A histidine in a loop between helices marks the binding site on this target, an Xre/MbcA/ParS-like toxin-binding domain-containing antitoxin protein from Gammaproteobacteria. The binder was an 88-residue minibinder. All structures here were computed rather than measured, so every effect on binding is a prediction.

Target sequence: MTSDQMTTDDLRSLAYTEAVELFEGDSKAADRWLSSPAHGLGGCAPGSLMKTKEGIEKVRTLIGQLERGVLP

Starting binder: MRIRFIEEDKRGRLRFEIEEVPEGVSEEEAEKVVSVFEEAVNIALGAAKSPERFLEKAERVLNFYRSLGILPSELVEKSIEALRRLLQ

Predicted starting complex, target first:
């Protein structure tokens, strides 16, 4: 299965793994973040967007931005 | 402007309130400042291994939201000052 053909469930699992990595393996911290409204997502909790591939991609993008720090 | 720690809620999130609201800042804007501050602190708390990394990560989140236009730059700078005072 290529990345183009990943199911929504596959992408959701990947996003969750990336969220845990953002918190350096602390799954409790990742779970709290996923359930908390995020200004980077217009006030939506990341988990609430993870029902669709589009929402999951938005969450993954935000994780990447938080990981790298946003440049001006 | 000062931001004061209130409590840890049932989900483990640190909650804060704003004191000494700057002139010209509406109640809605002050609530947004607190909400963004809380988000930055709680992200940094979960991701940092040391007090130095905590400050670095929290400031990065605040600056990220400045770049998105979520808060005016002046309020972000005041939030960073408030964050630094919490660590003293």
């Amino acid at each position: 299965m290529t990345s183009d053909q990943m199911t929504t469930d596959d992408l959701r699992s990947l996003a969750y793994t990336e969220a845990v990595e953002l918190f350096e393996g602390d799954s409790k911290a990742a779970d709290r973040w996923l359930s908390s409204p995020a200004h980077g997502l217009g006030g939506c909790a990341p988990g609430s967007l993870m029902k669709t591939k589009e929402g999951i991609e938005k969450v993954r993008t935000l994780i990447g931005q938080l990981e790298r720090g946003v440049l001006p | 402007m000062r931001i004061r720690f209130i409590e840890e809620d049932k989900r483990g999130r640190l909650r804060f309130e704003i004191e000494e609201v700057p002139e010209g800042v509406s109640e809605e804007e002050a609530e947004k400042v607190v909400s963004v501050f809380e988000e930055a602190v709680n992200i940094a708390l979960g991701a940092a291994k040391s007090p130095e990394r905590f400050l670095e990560k929290a400031e990065r989140v605040l600056n990220f939201y400045r770049s998105l236009g979520i808060l005016p730059s002046e309020l972000v700078e005041k939030s960073i000052e408030a964050l630094r005072r919490l660590l003293q």

That histidine, H39, was surrounded by the binder's S35, V36, E39, Y65 and I70. The binder's first helix also reached target F23 and W33, while its second lay against target L62, Q65, L66 and V70. Each round made substitutions in the template, meaning the best design so far.

Round 1 made V36K in the binder's first helix, where valine had packed against target H39. Relative to the template, it was predicted to be highly detrimental to binding. No reliable bound arrangement emerged, suggesting that a long, charged lysine fitted poorly beside the histidine ring.

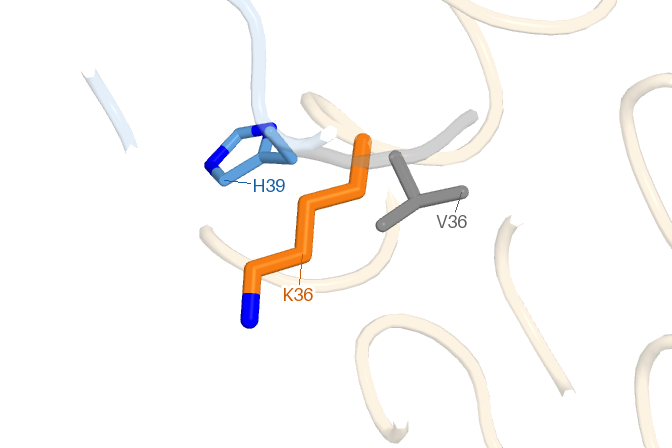
V36K beside target H39, with the old side chain gray, the new one orange and target residues blue. The close-ups each come from a single predicted structure, whose polar contacts are dashed; the description keeps to bonds found in a majority of the models.

Round 2 made R11L in a binder loop, where arginine had grazed target R32 and S35. Following this substitution, predicted binding was enhanced, and the variant became the template. Leucine only brushed R32, so new packing hardly explained the gain. Removing a positive charge near the target's arginine may have helped.

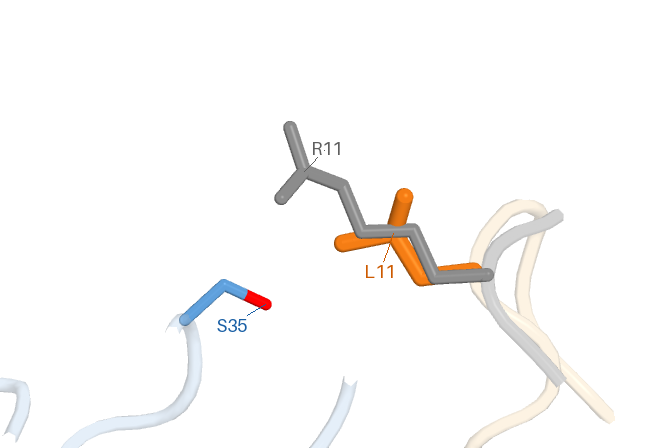
R11L with target S35.

Round 3 combined I43T/F64Y. In the first helix, I43 had rested on target F23, W33 and L66; in the second, F64 had rested on L62, Q65 and L66. This binder was a far weaker predicted hit than the template. Threonine scarcely reached its partners, and tyrosine hydrogen-bonded to Q65 but lost L66. Both added polarity against a largely hydrophobic surface, a plausible cost, though their shares could not be separated.

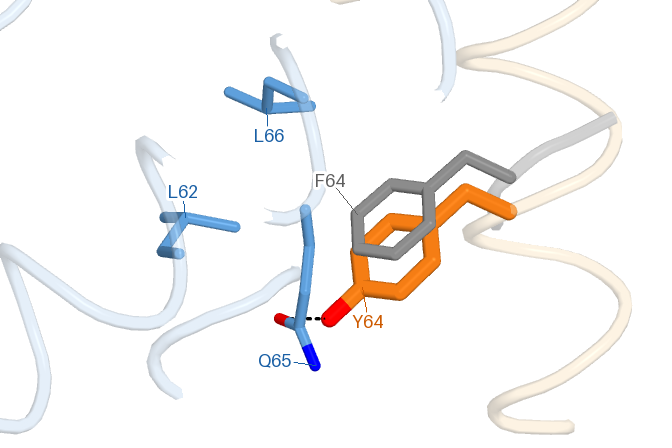
F64Y with target L62, Q65 and L66.

Round 4 made K10E at a binder loop position with no lasting target contact. It was likely neutral for predicted binding, and the template stayed. Glutamate also made no consistent contact, which probably explained why reversing the charge mattered so little.

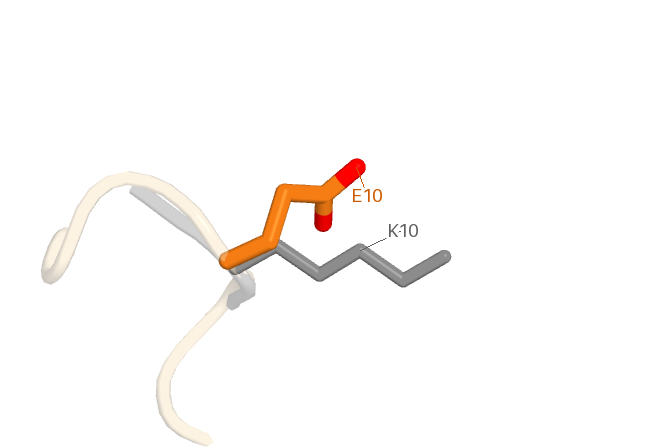
K10E, with no target residue near enough to draw.

Round 5 paired V36T/K49V. The valine had packed on target H39, and the loop lysine had just reached target E24. Afterward, modeled binding was greatly reduced. Threonine still met H39, V49 had no stable partner, and binder Y65 lost both its packing and its backbone hydrogen bond with target G40. A hydroxyl at position 36 may have disturbed that neighborhood, but losing the lysine near an acidic residue could also have contributed.

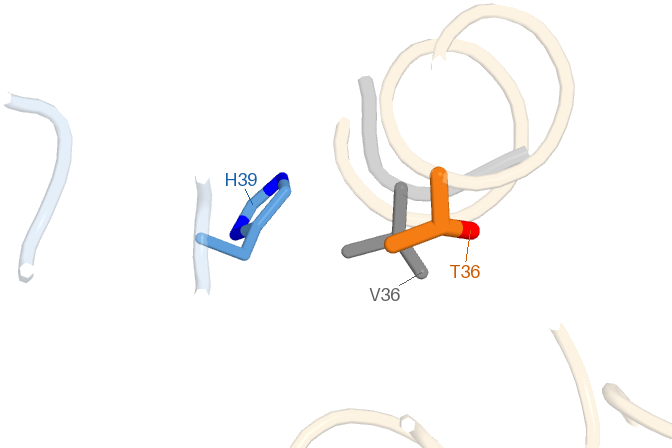
V36T beside target H39.

Round 6 made K32L in the first helix, where lysine had lightly touched target H39. The result was a predicted hit comparable to the template, and it was not kept. Leucine's contact was just as faint, suggesting that neither side chain contributed much there.

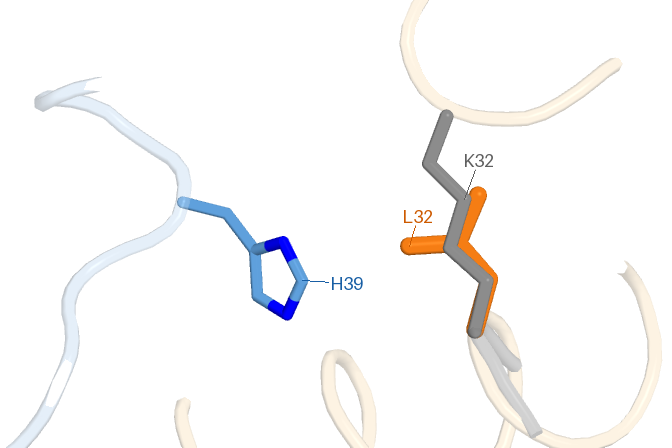
K32L near target H39.

Round 7 made G46M in the first helix, where glycine had skimmed target F23, D26 and A29. The substitution was expected to be very harmful to binding. The model found no dependable pose. Since glycine has no side chain, it probably allowed a close approach that methionine obstructed.

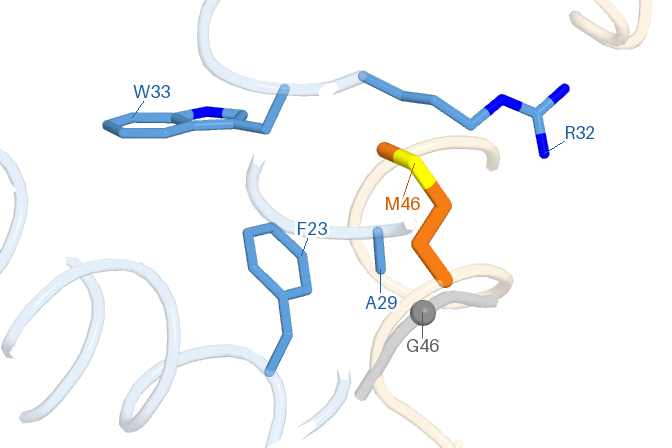
G46M with target F23, A29, R32 and W33.

Round 8 combined G46I/R60S, replacing the same glycine along with a second-helix arginine that had lain against target G69, V70 and P72. Following the pair, predicted binding fell sharply. Again the complex could not be modeled with confidence. Crowding at position 46 would fit the methionine result, although the serine's effect was not isolated.

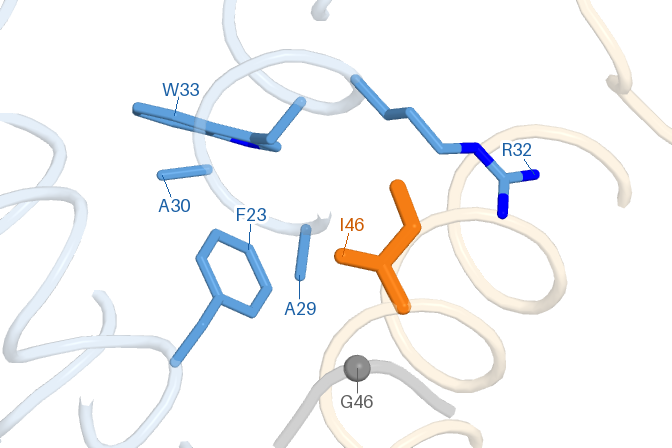
G46I with target F23, A29, A30, R32 and W33.

Round 9 combined E39R/R60Q. The binder's first-helix E39 had packed on target A38 and hydrogen-bonded to the backbone of H39, while R60 had the contacts just described. This binder was a much weaker predicted hit, with no trustworthy pose. A carboxylate can accept a hydrogen bond from a backbone amide and arginine's side chain cannot, which offered one explanation, but this round alone could not apportion the loss.

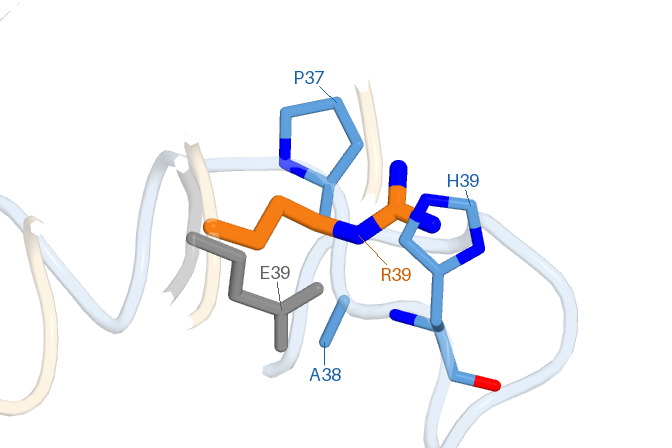
E39R, laid onto the earlier design's pose, with target P37, A38 and H39.

Round 10 made I43V, shortening the isoleucine that had contacted target F23, W33 and L66. Relative to the template, it was predicted to be detrimental to binding. Valine kept only F23, although binder R60 gained contact with target L71. Removing a single carbon apparently left the hydrophobic patch underfilled.

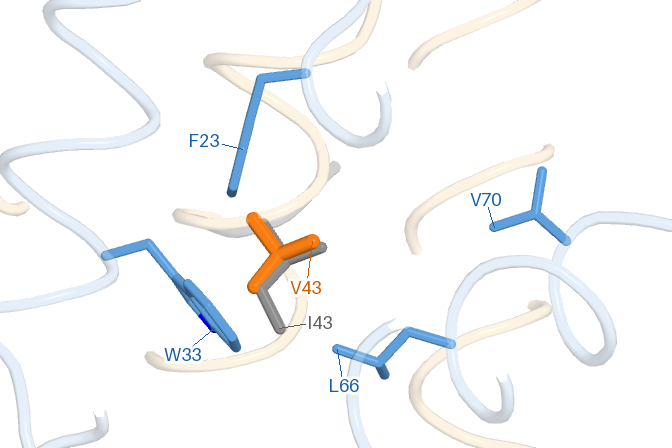
I43V with target F23, W33, L66 and V70.

Round 11 made R60V, removing the arginine that had lain along target G69, V70 and P72. Computed binding was essentially unaltered, and the template stayed. Valine packed on G69 alone, so the arginine's other contacts seemed to bring little net benefit.

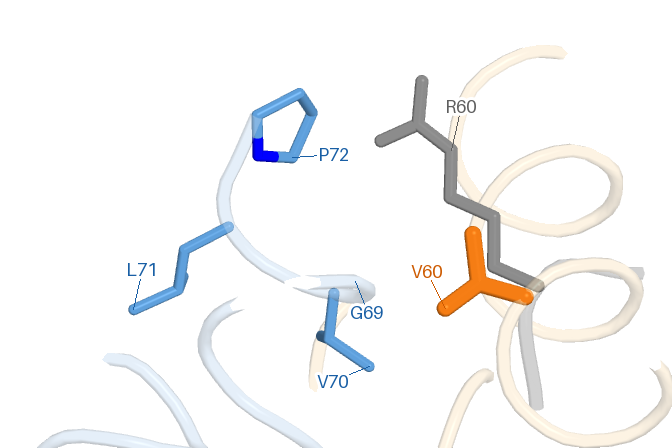
R60V with target G69, V70, L71 and P72.

Round 12 made F64W, enlarging the ring that had sat on target L62, Q65 and L66. The resulting binder was a far weaker predicted hit. Tryptophan retained those partners and added V70, so missing contacts did not explain the decline. Its bulk may have strained the fit.

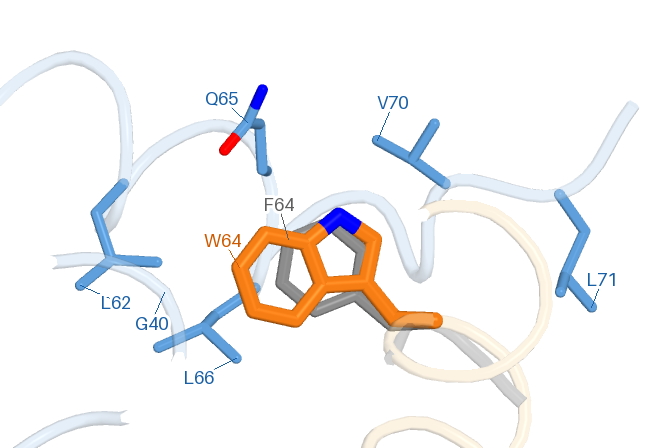
F64W with target G40, L62, Q65, L66, V70 and L71.

Round 13 made Y65P in the second helix. The tyrosine had packed on target H39 and G40 and hydrogen-bonded to the G40 backbone. The substitution was predicted to be severely detrimental to binding. No convincing pose remained. Proline lacks both the aromatic ring and the hydroxyl, and it may also have distorted the helix.

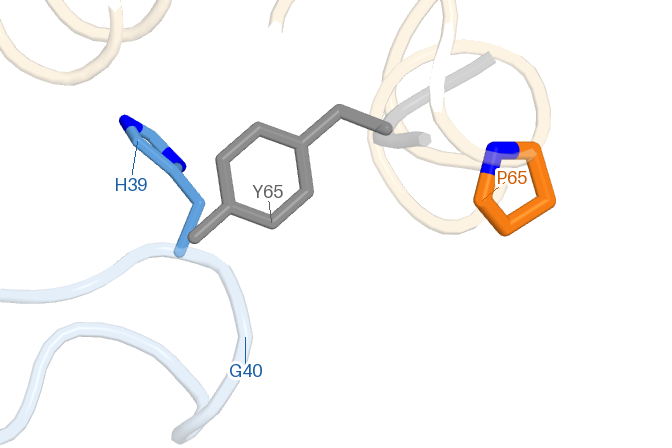
Y65P, laid onto the earlier design's pose, with target H39 and G40.

Round 14 made R60Q on its own, again replacing the arginine against target G69, V70 and P72. Following this substitution, predicted binding was greatly enhanced, and the variant became the template. Glutamine only grazed G69, but binder K32 now packed on target H39, and binder K57 hydrogen-bonded to the backbone of target L66. The benefit therefore seemed indirect, perhaps a better seating of the binder. Losing the charge could not be the whole reason, since valine had brought no gain. The result also pointed to E39R as the damaging substitution in round 9.

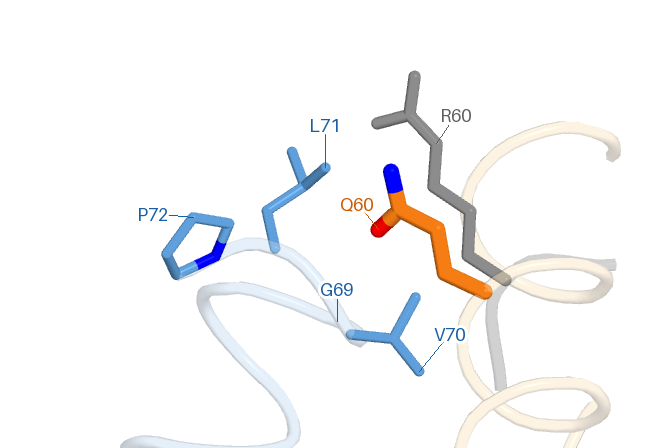
R60Q with target G69, V70, L71 and P72.

Round 15 made I43L, exchanging the isoleucine on target F23, W33 and L66 for its isomer. This binder was a much weaker predicted hit than the template. Leucine held F23 and L66 but lost W33. Threonine and valine had also failed to pack on that tryptophan, suggesting that the patch needed isoleucine's particular length and branching.

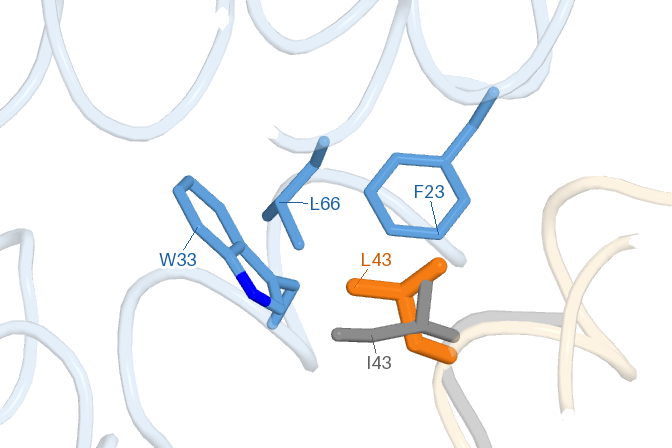
I43L with target F23, W33 and L66.

Round 16 combined A47I/F64L. The first-helix alanine had contacted target F23, and the phenylalanine now lay on L62, Q65, L66 and V70. The pair was predicted to be beneficial for binding and was kept. Isoleucine reached L22 as well as F23, while leucine gave up L62 and retained the rest. Binder S67 gained packing on target V70, and binder K32 lost its packing on H39. Wider hydrophobic coverage at 47 and less bulk at 64 were both plausible reasons, but neither substitution was tested alone.

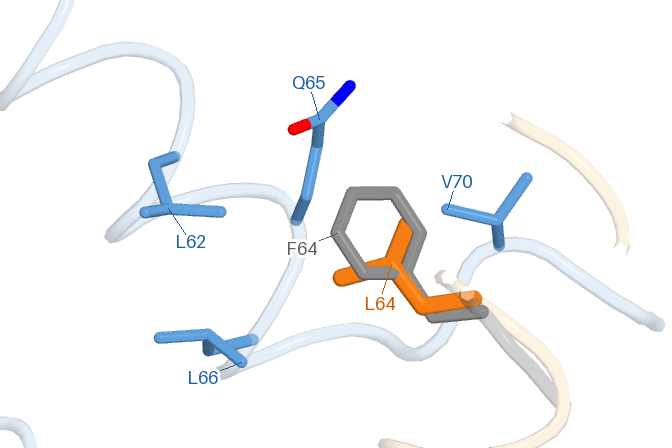
F64L with target L62, Q65, L66 and V70.

The best design thus carried R11L/A47I/R60Q/F64L. It was predicted to bind far better than the starting binder, and its interface was modeled with confidence.

Final binder: MRIRFIEEDKLGRLRFEIEEVPEGVSEEEAEKVVSVFEEAVNIALGIAKSPERFLEKAEQVLNLYRSLGILPSELVEKSIEALRRLLQ

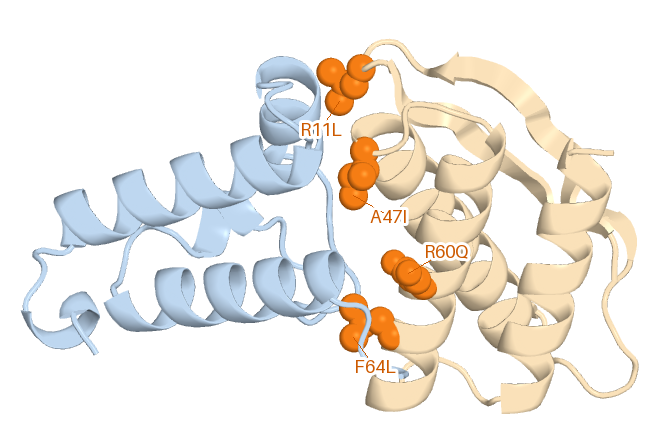
The final complex, with the target pale blue, the binder pale orange and the side chains that differ from the start as orange spheres.

The predictions favored a binder that enclosed the target's histidine loop. Binder S35, V36, Y65 and I70 packed on H39, with S35 also hydrogen-bonding to it, and binder E39 and Y65 hydrogen-bonded to the loop's backbone. This region appeared to want a compact hydrophobic side chain at 36, an acceptor such as glutamate at 39 and tyrosine at 65. Nearby, binder R13 packed on target R32 and hydrogen-bonded to S36.

On the hydrophobic surface, the predictions favored isoleucine at binder position 43 against target F23, W33 and L66, with glycine leaving room at 46. They also favored, as a pair, I47 against target L22 and F23 and L64 against Q65, L66 and V70. Binder K57, V61 and S67 completed the contact with target L66 and V70. At the margins, leucine at 11 and glutamine at 60 were preferred to arginine, while the substitutions at 10 and 32 made little difference. The models argued against lysine at 36, arginine at 39, smaller or differently branched residues at 43, bulk at 46, tryptophan at 64 and proline at 65.